Interviewer: Which surface of the target does the binder cover?

Designer: A mostly helical face of a DUF2384 domain-containing protein from an unclassified Rhodanobacter, mixing hydrophobic side chains with arginines. Structures and outcomes here are computed predictions, with no binding measured.

Interviewer: The target reads: MGSSIESRRDEAIPSLPADERQAVFRAALRIERDPREATGWYLHTRIAELDDLTAAQLVACGRAAEVMRFLEAVCSGARD

The starting nanobody, numbered sequentially, reads: QVQLQESGGGLEQPGGSLRLSCATSGVLSDFLNLGWYRQAPGKQRELVATFPLNDIPFYADFVEGRFTISRDNAKNTVYLQMNGLRPEDTAVYYCHAQRLDDETDPLIDYWGQGTQVTVSS

Predicted complex (target, then binder):
């Protein structure tokens, strides 16, 4: 873990899927290179294929892997 | 570095209420998302509520309308109003915030130390 994410306290902090959240957001950034647009998508855009939940909501509910698969499919199609 | 500090936990009876507070050292409107998570002993941490910037809150199903997340931007404080408390709500409650950063990790998570909520059985 890098120093920028060590603002949390010691081992008392529960195990969290920080790497999953970062991975989803980084995947979104590969599709939308503008961080403000990627942020808007992450927080506000509902994904019809995934229960009309936003990426942020899916990640918070432990469903980040589904978002990653969705983005990988979009990225593959977008390259066409 | 952003600091999050929870308070307001304690011991309550079933059906009782508590209001958790999370003071932040940063400007509250700079966070993309704010939230509360909880973790009971021996269980995985789970979402309670999130409050994205410029959008409505989202709640886990188990909340069943009993809890309300809110924010006071002037005080840089996030709240969780907990009503209708049940023994299964017993857990450590953690404040969570996310901020956009442009260095090495563009999405940074911050966590508080947690505040214990105990509801007697």
């Amino acid at each position: 873990m890098g120093s920028s994410i060590e603002s949390r306290r010691d081992e008392a902090i529960p195990s969290l899927p920080a790497d999953e959240r970062q991975a989803v957001f980084r995947a979104a950034l590969r599709i939308e290179r503008d961080p403000r647009e990627a942020t808007g998508w992450y927080l506000h855009t509902r994904i019809a294929e995934l229960d009309d939940l936003t990426a942020a909501q899916l990640v918070a509910c432990g469903r980040a892997a589904e978002v990653m698969r969705f983005l990988e499919a979009v990225c593959s199609g977008a390259r066409d | 570095q952003v600091q999050l500090q929870e308070s307001g936990g304690g011991l309550e009876q079933p059906g009782g209420s508590l209001r958790l507070s999370c003071a932040t050292s940063g400007v509250l409107s700079d966070f993309l998302n704010l939230g509360w998570y909880r973790q009971a002993p021996g269980k995985q941490r789970e979402l309670v509520a999130t409050f994205p910037l410029n959008d409505i809150p989202f709640y886990a199903d188990f909340v069943e309308g009993r809890f309300t997340i809110s924010r006071d931007n002037a005080k840089n404080t996030v709240y969780l109003q907990m009503n209708g408390l049940r023994p299964e709500d017993t857990a450590v409650y953690y404040c969570h915030a996310q901020r956009l950063d442009d260095e090495t990790d563009p999405l940074i998570d911050y966590w508080g130390q947690g505040t214990q909520v105990t509801v007697s059985s």

What happens with L32F and D55W?

Designer: The mutant is predicted to bind more weakly, so the start remains the current lead. In CDR1, Leu32 rests on target Thr39 and Leu43; in CDR2, Asp55 hydrogen-bonds to target His44. The larger rings may crowd these sites, but no reliable pose emerges.

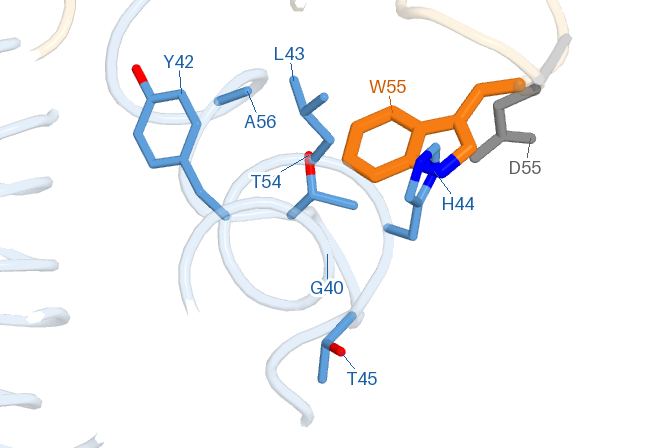
D55W overlaid on the earlier pose near Leu43 and His44, with the old side chain gray, the new orange and target residues blue. In every panel, a dashed line is a polar contact in that particular model; some don't hold up in repeat predictions, and the text doesn't count them.

Interviewer: And L53T, I56S and P106Y?

Designer: They are predicted to improve binding greatly, and all enter the current lead. In CDR3, Pro106 touches target Phe25 and Leu29, whereas tyrosine lies against Gln22 and Arg26, plausibly suiting their long polar side chains. Binder Asp105 gains target Pro35. Position 53 loses its backbone hydrogen bond to target His44, and 56 makes no lasting contact either way. No single mutation can take the credit.

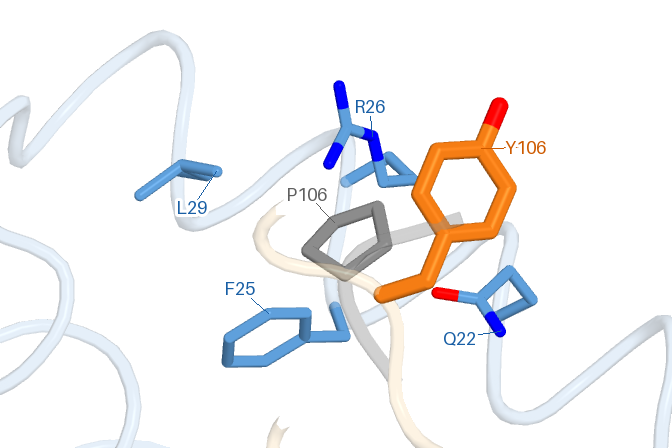
P106Y with target Gln22, Phe25, Arg26 and Leu29.

Interviewer: What about L107S with D109S?

Designer: Predicted binding is much weaker, and both are dropped. Binder Leu107 contacts target Phe25 and Tyr42, its backbone bonding to Gln22, while Asp109 forms a salt bridge with target Arg21. No dependable pose remains, probably because serines supply neither bulk nor charge.

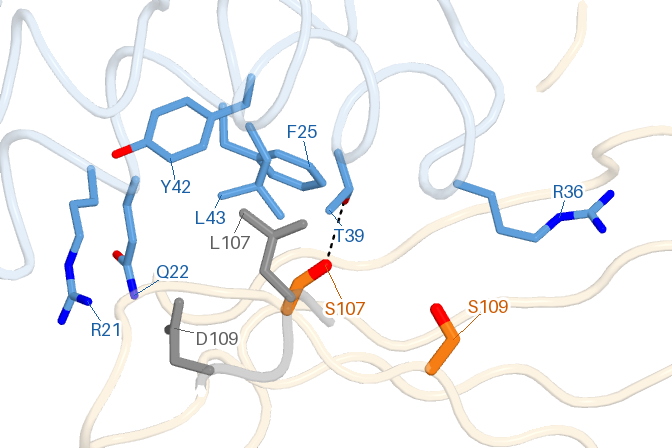
L107S and D109S with target Arg21, Phe25 and Tyr42.

Interviewer: D55E, H96D and D109E?

Designer: These are predicted to impair binding severely. Longer acids might fit target His44 and Arg21 poorly, or the new charge at 96, previously without steady contact, might disturb CDR3. The placement is too uncertain to tell.

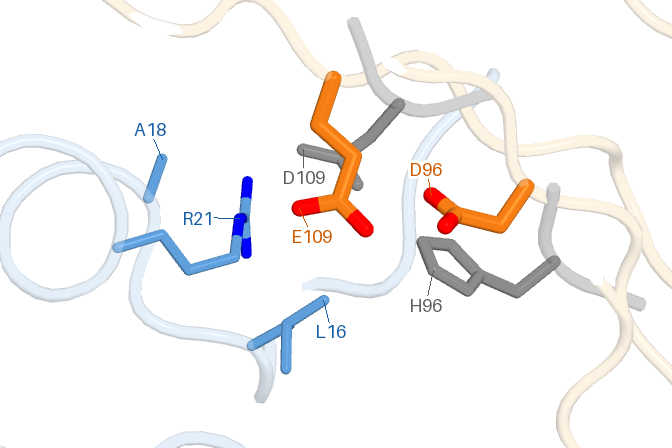
D109E and H96D with target Leu16, Ala18 and Arg21.

Interviewer: F58V with Y106M?

Designer: Predicted binding is essentially unchanged, so the current lead stays. The binder shifts: position 58 trades target Leu53, Gln57 and Cys61 for His44, and Met106 keeps only Gln22. CDR1 leaves target Thr39 and Leu43 for Pro35 and Arg36, perhaps offsetting the losses.

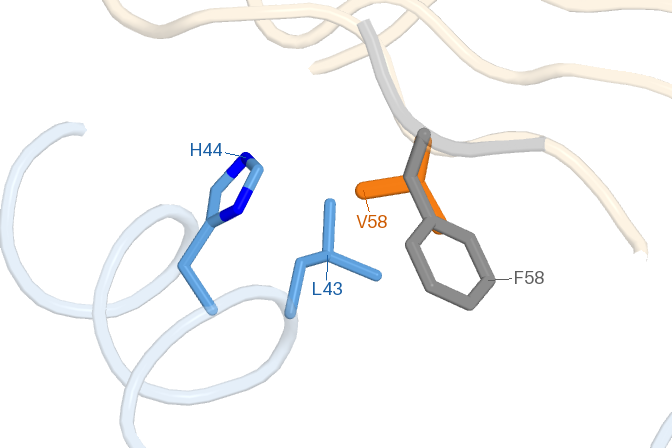
F58V near target Leu43 and His44, with the old binder overlaid on the new pose.

Interviewer: P52V and Y106L?

Designer: This mutant is predicted to bind far more weakly and has no trustworthy pose. Binder Pro52 only grazes target Leu43 and His44 but may shape CDR2, while leucine lacks the ring that meets target Arg26.

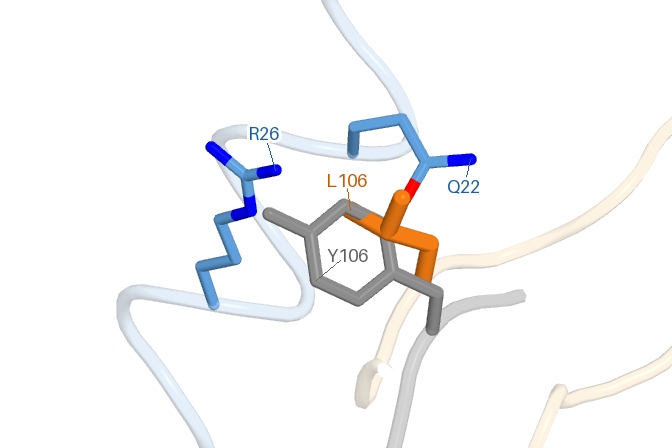
Y106L with target Gln22 and Arg26.

Interviewer: How do L32Y and D105R fare?

Designer: They are predicted to impair binding heavily. Tyr32 retains target Thr39 and Leu43. Arg105 keeps Pro35 but loses Leu29 and the backbone hydrogen bond to Arg26 that aspartate makes. Repulsion between the arginines may contribute.

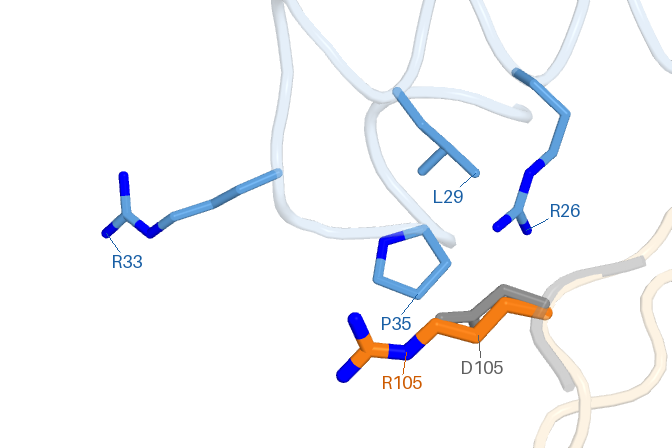
D105R with target Arg26, Leu29, Arg33 and Pro35.

Interviewer: Y106S with L107H?

Designer: Much weaker binding is predicted, and the model cannot settle on a complex. Serine removes the ring beside target Gln22 and Arg26, and polar histidine may suit Phe25 and Tyr42 less than leucine does.

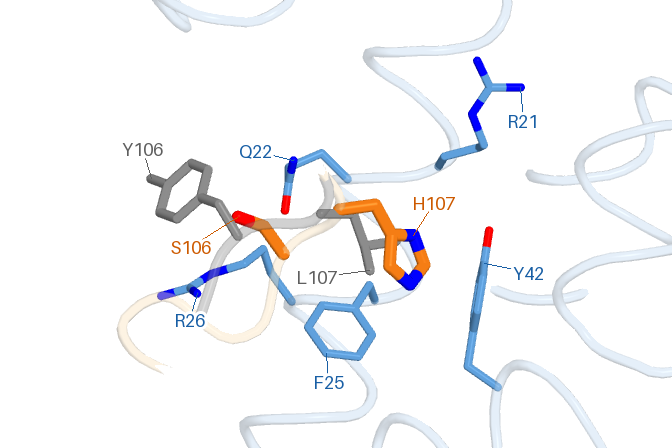
L107H and Y106S overlaid on the earlier pose near target Gln22, Phe25, Arg26 and Tyr42.

Interviewer: Q98R and D105Y?

Designer: The pair is predicted to impair binding sharply, leaving no credible pose. Binder Gln98 brushes target Arg21, so arginine could bring like charges together. Tyr105 may also be too bulky beside target Leu29 and Pro35.

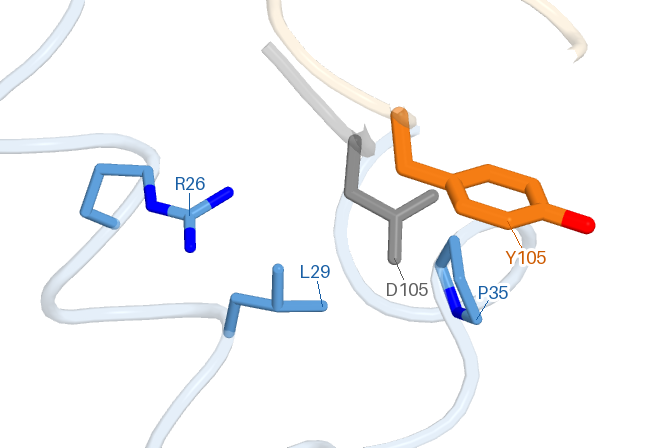
D105Y overlaid on the earlier pose near target Arg26, Leu29 and Pro35.

Interviewer: D55V with D105N?

Designer: Predicted binding is far weaker, with the placement unresolved. Valine cannot make Asp55's side-chain hydrogen bond to target His44, while asparagine could in principle keep the backbone bond to Arg26. These contacts don't readily explain so large a loss.

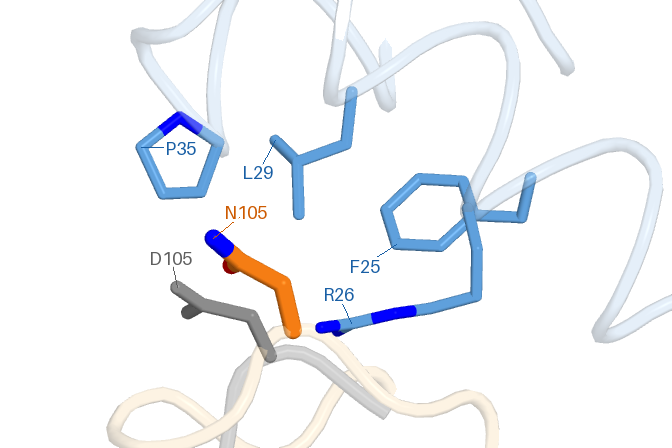
D105N overlaid on the earlier pose near target Arg26, Leu29 and Pro35.

Interviewer: P52L, L100Y and L107F?

Designer: Together they are predicted to impair binding greatly. Binder Leu100 and Leu107 both lean on target Phe25, where two rings may not fit, and losing Pro52 could reshape CDR2. Without a firm pose, that is conjecture.

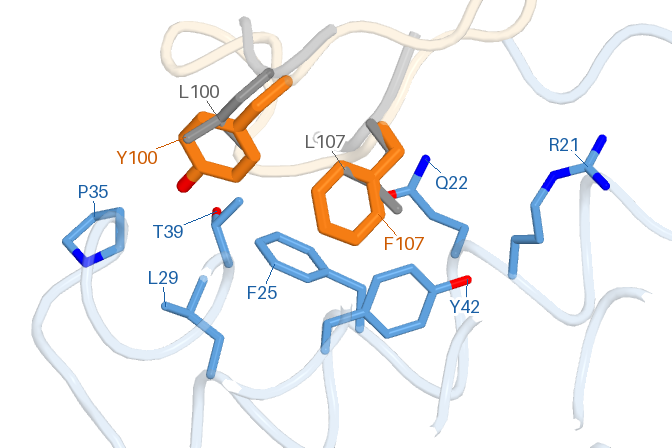
L107F and L100Y overlaid on the earlier pose near target Phe25 and Tyr42.

Interviewer: D102R and D105V?

Designer: This mutant is predicted to bind more tightly and becomes the current lead. Val105 preserves the backbone bond to target Arg26 and the contacts with Leu29 and Pro35, hydrophobic neighbors that may prefer valine to an acid. Position 102 has no stable contact before or after, though its charge reversal could matter. Framework Arg45 loses target Leu16.

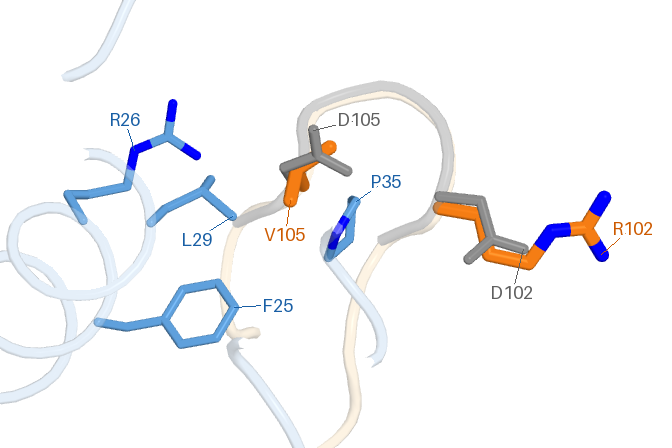
D105V and D102R with target Phe25, Arg26, Leu29 and Pro35.

Interviewer: L32P with D55G?

Designer: They are predicted to impair binding badly. Pro32 still meets target Thr39 and Leu43 but may distort CDR1. Gly55 gives up the hydrogen bond to target His44, and Tyr106 loses Arg26. Binder Pro52 and Leu100 gain target His44 and Pro35 respectively, apparently too little to compensate.

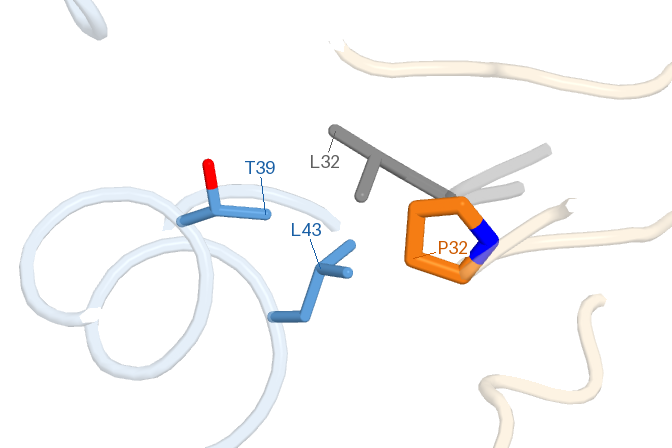
L32P with target Thr39 and Leu43.

Interviewer: D55Q and Y106V?

Designer: Binding is predicted to be much weaker. Gln55 keeps the bond to target His44, but Val106 loses Arg26 and scarcely reaches Gln22. The binder shifts, and its Phe58 leaves target Cys61. The missing tyrosine ring is a plausible cause.

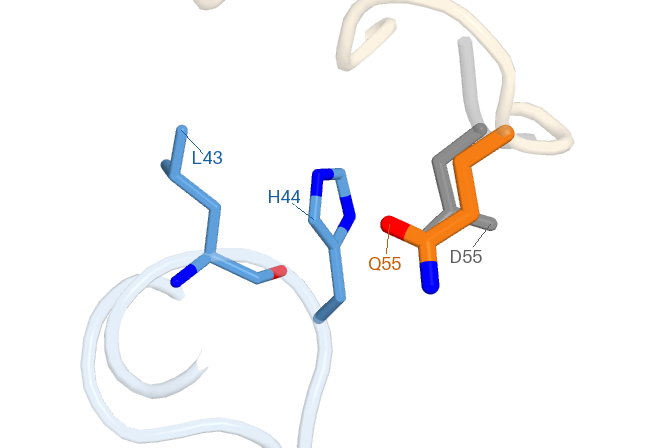
D55Q with target Leu43 and His44.

Interviewer: F58S, Q98Y and V105W?

Designer: The trio is predicted to bind far more weakly. Ser58 swaps phenylalanine's packing for a hydrogen bond to target Gln57. Trp105 keeps only target Pro35, suggesting it is oversized. Tyr98 and Leu107 gain target Arg21, but Leu107 loses Tyr42, and binder Asn33 loses Leu43.

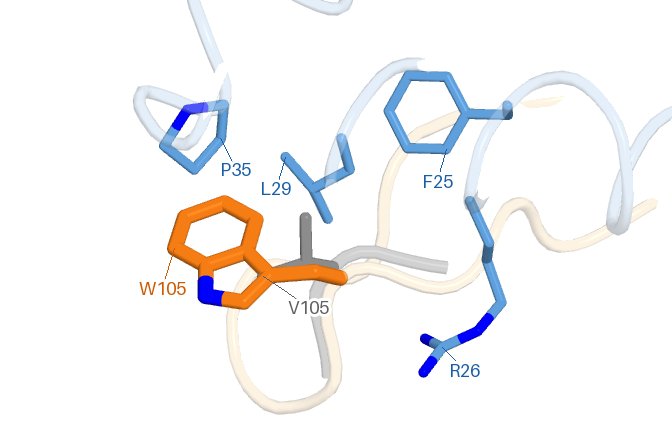
V105W with target Phe25, Arg26, Leu29 and Pro35.

Interviewer: D55I with L107F?

Designer: These are predicted to impair binding severely, and no convincing pose appears. Isoleucine puts hydrophobic bulk where aspartate bonds to target His44, and phenylalanine may overfill leucine's place against Phe25 and Tyr42.

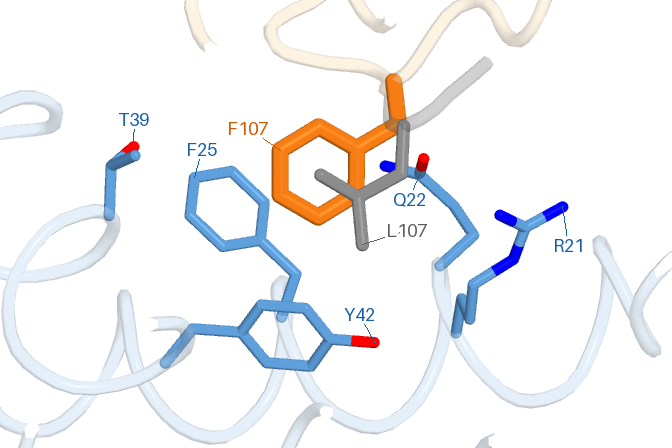
L107F with target Arg21, Gln22, Phe25 and Tyr42.

Interviewer: D55G with Q98E?

Designer: They are predicted to improve binding, and both join the current lead. Where Gln98 only skims target Arg21, Glu98 forms a salt bridge, and binder Leu107 also gains Arg21. Gly55 again loses the His44 bond, so the added charge pairing is the likelier benefit, though it isn't isolated. Glycine's presence here also casts suspicion on L32P in the earlier pairing.

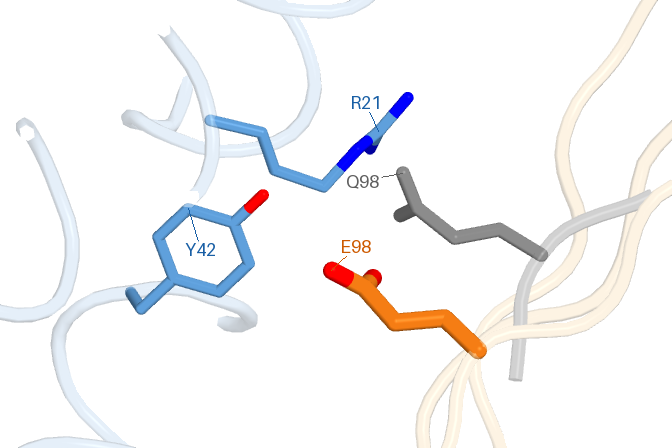
Q98E with target Arg21 and Tyr42.

Interviewer: Which design comes out best overall?

Designer: The one carrying L53T, D55G, I56S, Q98E, D102R, D105V and P106Y. It is predicted to bind far more tightly than the start, with moderate confidence in the interface.

Its sequence is: QVQLQESGGGLEQPGGSLRLSCATSGVLSDFLNLGWYRQAPGKQRELVATFPTNGSPFYADFVEGRFTISRDNAKNTVYLQMNGLRPEDTAVYYCHAERLDRETVYLIDYWGQGTQVTVSS

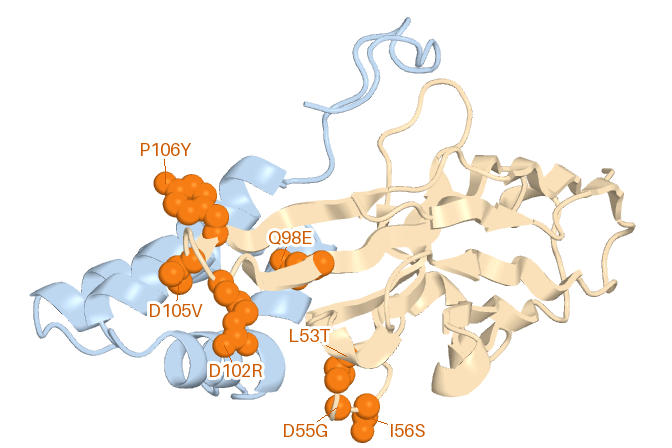
The final complex, with the target pale blue, the binder pale orange and side chains changed from the start as orange spheres.

Interviewer: What does this target want from a binder?

Designer: The predictions favor a CDR3 fitted to the helix bearing target Arg21, Phe25 and Arg26. That means acids at binder 98 and 109 for Arg21, leucines at 100 and 107 against Phe25, and tyrosine at 106 along Gln22 and Arg26. At 105, they favor compact valine against Leu29 and Pro35, its backbone bonding to Arg26.

Around that core, binder Leu32 and Asn33 cover target Leu43, Pro52 meets His44, and Phe58 covers Leu53, Gln57 and Cys61, although a shifted pose tolerates valine at 58. The hydrogen bond from binder 55 appears dispensable.

The predictions disfavor arginine at 98 or 105, aromatic rings at 32, 100, 105 or 107, small residues at 106, and replacing Pro52 or Leu107. Every mutant combines mutations, so these preferences remain inferences.